User: The target is the MD-2-related lipid-recognition domain-containing protein from Bursaphelenchus.

Target sequence: MKLFLLCFLATVSAFPQNVIDDVHVLEDCAFPNNTDTKFHTYNCDDNVQIQVIDAVVLNRDTQQEIYPVDVKVPLLIKLRSKNNGDPITSNKVDVELAEFSKSWVTRKCQWNSVPTFGLLKNIDGCEFAKNCPLQSGDLDLLLPLDLSKYSKILKFLTGNKAYQLKIVMKDDKNENRPISCVMAQLKFSS

Starting minibinder: QTEFERQLERLTEKFENELRFLEDARARADPGNDEDLAIIEEAFEMLYEEFMAKLEALIAAHAAQ

Backbone model:
Amino acid sequence: MKLFLLCFLATVSAFPQNVIDDVHVLEDCAFPNNTDTKFHTYNCDDNVQIQVIDAVVLNRDTQQEIYPVDVKVPLLIKLRSKNNGDPITSNKVDVELAEFSKSWVTRKCQWNSVPTFGLLKNIDGCEFAKNCPLQSGDLDLLLPLDLSKYSKILKFLTGNKAYQLKIVMKDDKNENRPISCVMAQLKFSS
Amino acid sequence: QTEFERQLERLTEKFENELRFLEDARARADPGNDEDLAIIEEAFEMLYEEFMAKLEALIAAHAAQ
Repeated sequence: MKLFLLCFLATVSAFPQNVIDDVHVLEDCAFPNNTDTKFHTYNCDDNVQIQVIDAVVLNRDTQQEIYPVDVKVPLLIKLRSKNNGDPITSNKVDVELAEFSKSWVTRKCQWNSVPTFGLLKNIDGCEFAKNCPLQSGDLDLLLPLDLSKYSKILKFLTGNKAYQLKIVMKDDKNENRPISCVMAQLKFSS
Repeated sequence: QTEFERQLERLTEKFENELRFLEDARARADPGNDEDLAIIEEAFEMLYEEFMAKLEALIAAHAAQ
């Protein structure tokens, strides 16, 4: 059992030196999928109604493509997509964040979860993206990323690691049925 | 391996990786920047609270099988 009962009795600032050794900085992982130079995306579920054809990260104000991604800039992810089903009148969005780093357990480079504390769950997709209804056929999904609520935590992200956003859209009028799953892998500016 | 054991492993691995992220952030933080250090310490407290809540829910769901 790797979880120690003692961890929930003490603050992190009081942890012994061997905990510090366990979290000491590992060697950097290579950037996967050419994310050192370009934004990489793919669909993570082939059985959902909305499929993404391509994606780009824009400065929301200038509409110019931006890469590496600067978390201090108002960002817009533009997903050129196709809705292969009926219009969707309402949706919720879940976003998960991971970094590509060495696992403490496996010692291999892999995608490791980054805390977002559940605040990127059940985001109102109509308010968030202002794309409702999601019409059948060709569809541009405009996803403004508002990381300002976590900007102080996110400034500890580094430009020497790749990061991944998993973006899932759900039809909240149909038992939260998943309607889109997009993996977006990227590099942040330092 | 049971489904409960798989779920517990995934939850524990997620927690350990998120702890490592926060420890790395603390190690890089300016030790003179009290505001940033306080934000990081609050983040640790939130992470432990979230983990304990999810662990209790997982145990309760298993007990209700």

All structures and binding effects here, however plausible, are computed rather than measured.

The first trial makes the binder edit L22A. What happens?

Reply: Predicted binding is much weaker. Leu22, in the binder's first helix, rests against the target's Pro115, and alanine keeps no lasting contact. The binder shifts, its Glu18 leaves target Val114, and its Leu47 meets Pro115. The cost may come from this wider rearrangement as well as the missing leucine. The starting design remains the baseline.

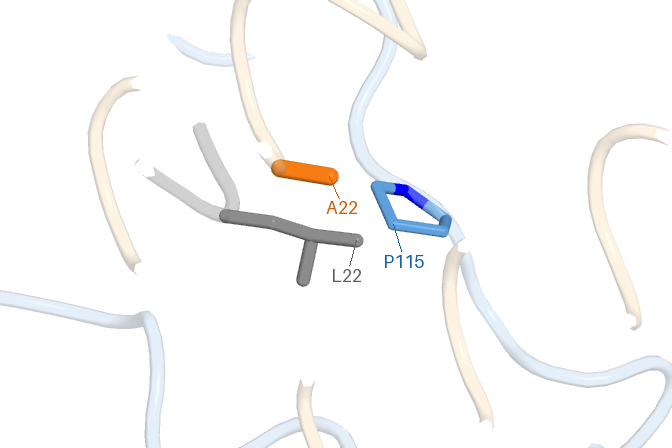
L22A beside target Pro115, with the old side chain gray, the new one orange and target residues blue. In every panel, a dashed line is a polar contact in that particular model; the text follows the consensus of the predictions, so the two can differ.

User: What about E18Y with A43G?

Reply: Predicted binding is about the same, so neither is kept. Tyr18 lies against the target's Ser113, Val114 and Pro115, as glutamate does, but lacks the hydrogen bond to Ser113. In the second helix, Gly43 only grazes target Phe117, which alanine contacts. The binder shifts and its Leu22 leaves Pro115, suggesting that this particular contact is not indispensable.

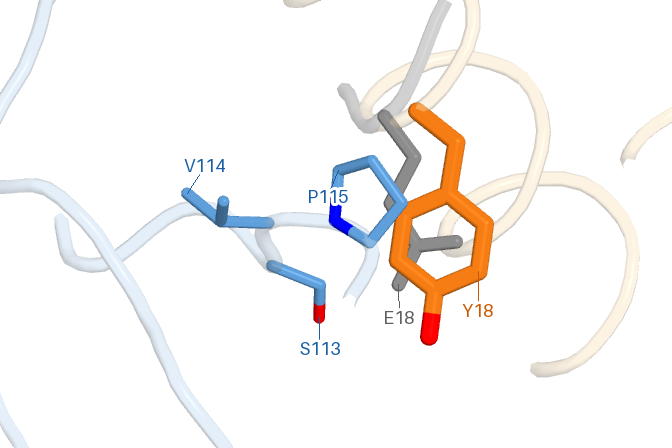
E18Y with target Ser113, Val114 and Pro115.

User: How does A43M fare?

Reply: It comes out far ahead in the prediction and becomes the baseline. Alanine reaches only the target's Phe117, whereas methionine spans Phe117 and Phe156, and the binder settles into a different position. A long, flexible, nonpolar side chain probably fills space between these aromatic rings that a methyl group leaves empty.

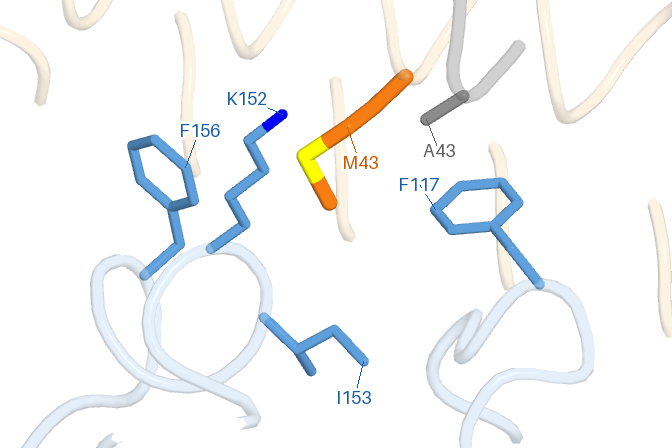
A43M among target Phe117, Lys152, Ile153 and Phe156.

User: With Met43 in place, what does Y48L do?

Reply: It leaves predicted binding essentially unchanged. Tyr48, in the binder's second helix, has no consistent partner in this baseline, while leucine meets the target's Leu5. That nonpolar contact brings no evident benefit, and tyrosine stays.

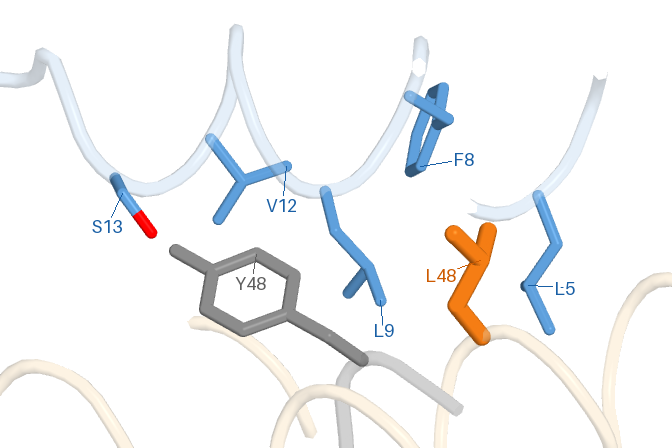
Y48L near target Leu5, Phe8, Leu9 and Val12.

User: And E18F together with I40L?

Reply: The pair is predicted to weaken binding and is dropped. Phe18 still covers the target's Ser113 through Pro115 but cannot make glutamate's hydrogen bond. Leu40, like isoleucine, sits against target Phe156. Binder Glu16 also gains contact with target Phe4, and binder Asp36 nestles against target Lys155. The missing hydrogen bond might matter, but the Tyr18 design loses it without a net penalty, so the cause is unresolved.

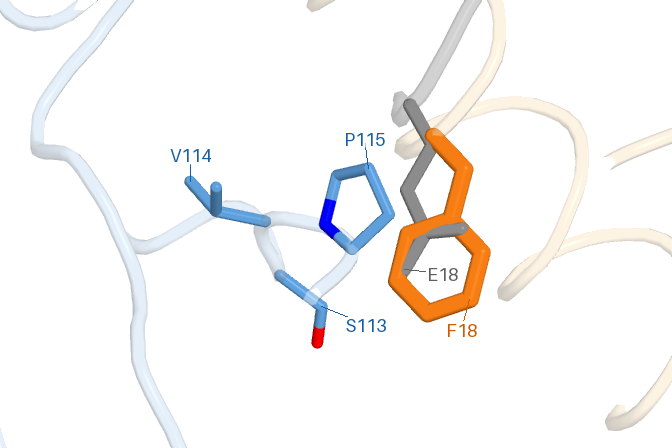
E18F beside target Ser113, Val114 and Pro115.

User: What comes of M43L plus Y48F?

Reply: They come out level in the prediction, so the baseline holds. Leu43 retains the target's Phe117 and Phe156 and adds Lys152 and Ile153, while Phe48, like tyrosine, finds no stable partner. Binder Leu47 reaches Phe117, and binder Arg20 forms a salt bridge with target Glu99 but nears the positive target Lys161. Leucine seems a workable substitute for methionine here.

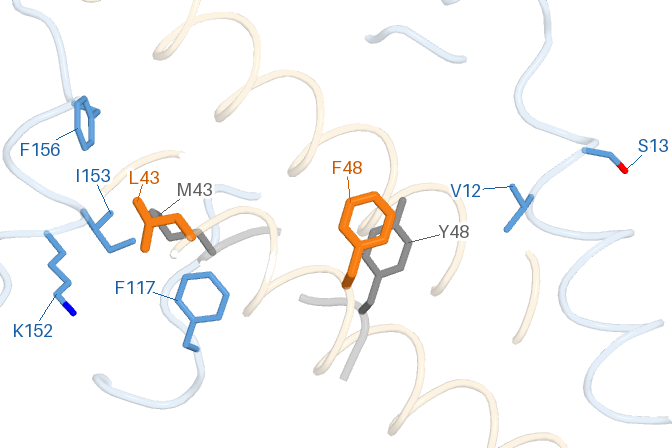
M43L and Y48F with target Val12, Ser13, Phe117, Lys152, Ile153 and Phe156.

User: Suppose the edits are R20E and E50D?

Reply: By the model, this design is about as likely to bind, and it is not adopted. Binder Arg20 leans on the target's Trp104; glutamate keeps that contact, adds a hydrogen bond to it and touches target Ser103. Shortening binder Glu50 removes a faint contact with target Phe117 and Gly118. The binder also moves, taking its Asp24 away from the similarly charged target Glu99. These changes may be minor or may cancel.

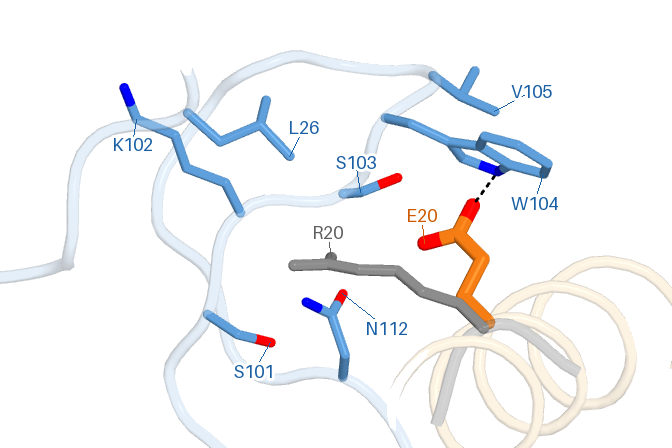
R20E near target Lys102, Ser103 and Trp104.

User: What is the result of D36S with F51L?

Reply: Predicted binding is weaker, and both are discarded. In the second helix, Asp36 forms a salt bridge with the target's Lys155 and contacts Phe156, whereas neutral serine hardly reaches either. Leu51 finds target Leu9, where phenylalanine has no regular contact, and binder Ile39 meets Lys155. Losing the charge pair plausibly outweighs those additions, though neither edit is tested alone.

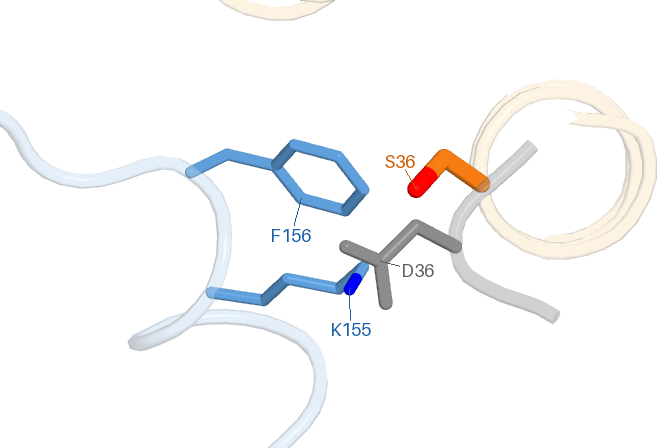
D36S beside target Lys155 and Phe156.

User: How about E23I?

Reply: The prediction shows no real change in binding. Glu23, in the binder's first helix, has no settled partner here. Isoleucine reaches the target's Phe15, and binder Ala27 meets target Ile20. Extra nonpolar contact near the start of the target chain seems to offer little, so Glu23 remains.

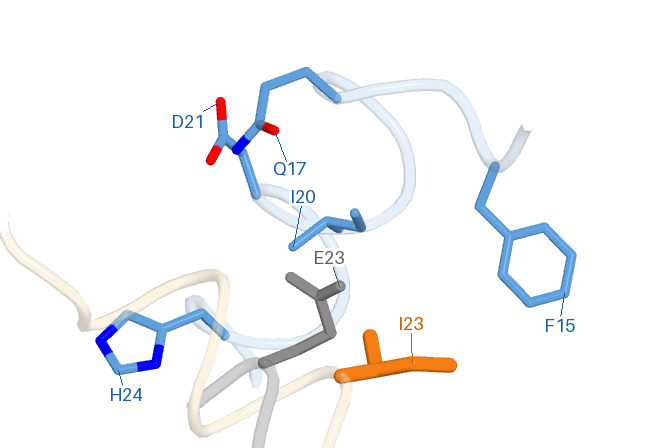
E23I with target Phe15, Gln17, Ile20 and His24.

User: What happens with R20Q and I39D?

Reply: Together they are predicted to strengthen binding, and both join Met43 in the baseline. Gln20 preserves arginine's contact with the target's Trp104, adds Ser103, and hydrogen-bonds to the backbone of Lys102 and Trp104. Asp39 keeps isoleucine's contact with target Phe156 while lying against Lys152 and Lys155, forming a salt bridge with the latter. Binder Leu19 and Leu47 also reach target Trp104 and Phe117, respectively. An amide suits exposed backbone and an acid suits neighboring lysines, so either edit could contribute.

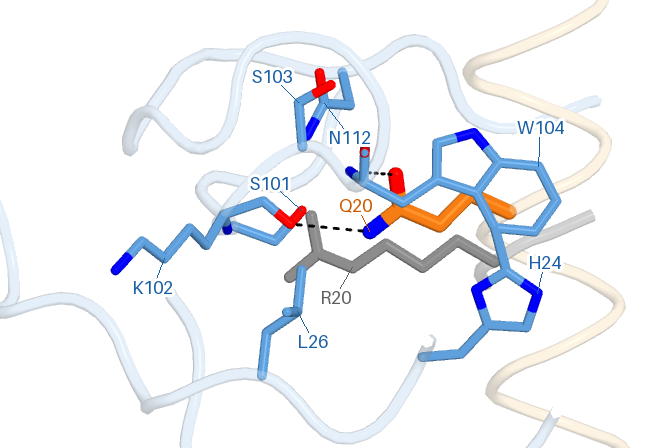
R20Q among target Lys102, Ser103 and Trp104.

User: From that baseline, what do F15W and E23M do?

Reply: Predicted binding holds about steady, and neither carries forward. Binder Phe15 touches the target's Leu9, a contact the bulkier tryptophan does not maintain. Met23 lies against target Trp104, just as Glu23 does in this baseline, so it gains no new partner.

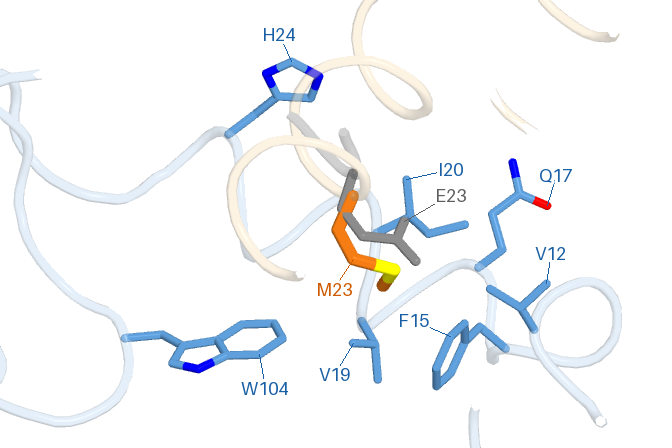
E23M near target Phe15, Ile20, His24 and Trp104.

User: And F21W combined with D36M?

Reply: This design is less likely to bind, by the model, so the baseline stands. Binder Phe21 nestles among the target's Val114, Pro115, Phe156 and Leu157. Tryptophan gives up Leu157 and hydrogen-bonds to target Glu99. Met36 retains Phe156 but loses the salt bridge to target Lys155.

The binder shifts, bringing its Glu50 onto target Phe117 and Gly118 and its Lys54 near the positive target Lys121, while its first helix loses contacts with target Lys102, Trp104 and Asn112. Either edit could be responsible, although removing Asp36 again accompanies a setback.

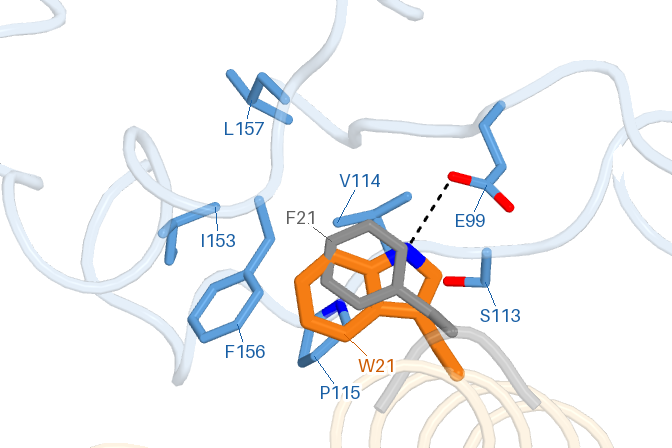
F21W with target Glu99, Val114, Pro115, Phe156 and Leu157.

User: Where do N17Q and I40L land?

Reply: They come out ahead in the prediction, and both enter the baseline. Binder Asn17 touches the target's Asn112; the longer glutamine also reaches Ser113 and hydrogen-bonds to its backbone. Leu40 keeps isoleucine's contact with target Phe156. Elsewhere, binder Phe21 gains target Glu99, and binder Leu47 leaves target Phe117. The new hydrogen bond is an appealing explanation, especially as I40L also appears in an earlier losing pair, but no trial separates the two edits.

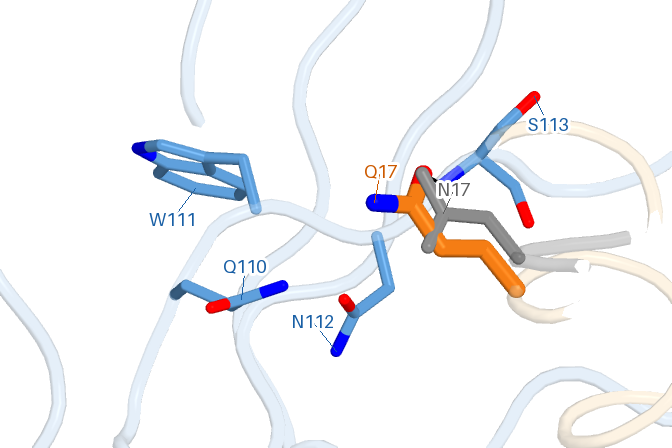
N17Q beside target Gln110, Trp111, Asn112 and Ser113.

User: What does E23R change?

Reply: Predicted binding is much the same. Binder Glu23 now only brushes the target's His24, while arginine extends to Trp104. Binder Arg28 also moves clear of the positive target Lys161. Both changes look helpful, so the contacts do not explain the tie. The edit is left out.

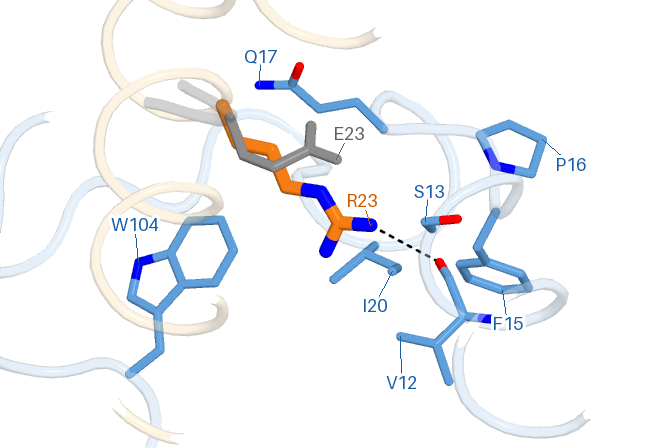
E23R near target Phe15, Gln17, Ile20 and Trp104.

User: How do D24L and M52I compare with the baseline?

Reply: They finish roughly even in the prediction and are not retained. Binder Asp24 hydrogen-bonds to the target's His24 but sits near the negative Glu99. Leucine trades both for contact with target Trp104, and binder Arg28 again separates from target Lys161. Ile52 only skims target Leu9, which methionine contacts more fully. Reduced repulsion may offset the lost interactions.

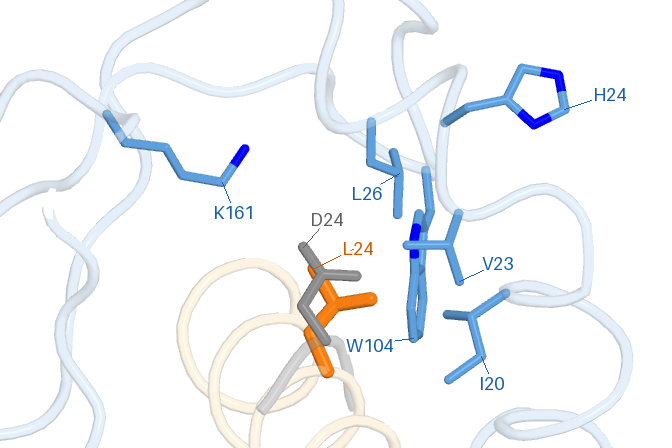
D24L with target His24, Trp104 and Lys161.

User: What about M43Y?

Reply: It is predicted neither to strengthen nor to weaken binding appreciably, so Met43 stays. Tyrosine keeps methionine's contacts with the target's Phe117, Ile153 and Phe156, and also touches Lys152 and hydrogen-bonds to its backbone. Meanwhile, binder Asp39 loses its contact with that lysine. The site appears to accept several large side chains that reach both phenylalanines.

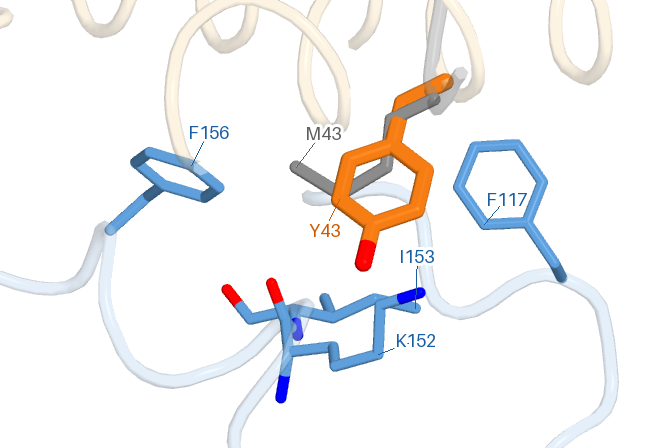
M43Y among target Phe117, Lys152, Ile153 and Phe156.

User: Which design is best overall?

Reply: It is the one carrying N17Q, R20Q, I39D, I40L and A43M. Its predicted binding is much stronger than the starting design's, and its interface is modelled with confidence.

Final sequence: QTEFERQLERLTEKFEQELQFLEDARARADPGNDEDLADLEEMFEMLYEEFMAKLEALIAAHAAQ

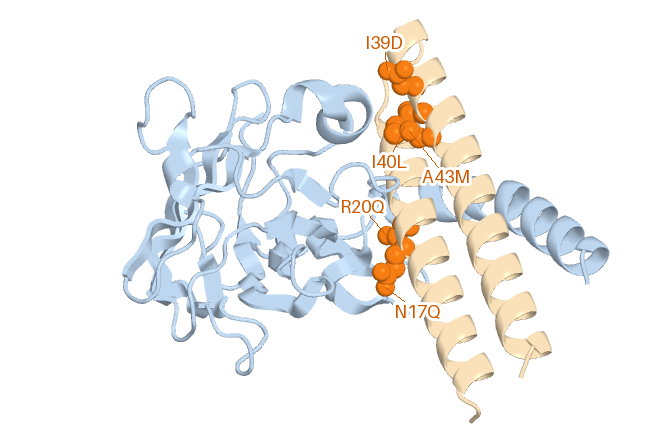
The whole final complex, with the target pale blue, the binder pale orange and side chains that differ from the start as orange spheres.

User: What does this target want from a binder?

Reply: The predictions favor nonpolar coverage of the target's Pro115, Phe117 and Phe156, supplied by binder Phe21, Leu22, Ala25, Leu40, Met43 and Met46. Single edits give the clearest evidence: position 22 strongly prefers leucine to alanine, and position 43 strongly prefers methionine to alanine. Tyrosine does about as well at 43, as does leucine in a paired edit.

Around that core, the favored designs place binder Gln17 and Gln20 against the target's backbone, binder Glu18 at target Ser113, and binder Asp36 and Asp39 beside target Lys155. These polar preferences are less certain because they come from paired edits.

The predictions argue against shrinking binder residues 22 or 43 to alanine and, more tentatively, against removing Asp36's charge or introducing Phe18 or Trp21. Added contacts from binder positions 23 and 48 make little difference. What the model favors is a well-filled hydrophobic center, bordered by amides that reach the target's backbone and acids that face its lysines.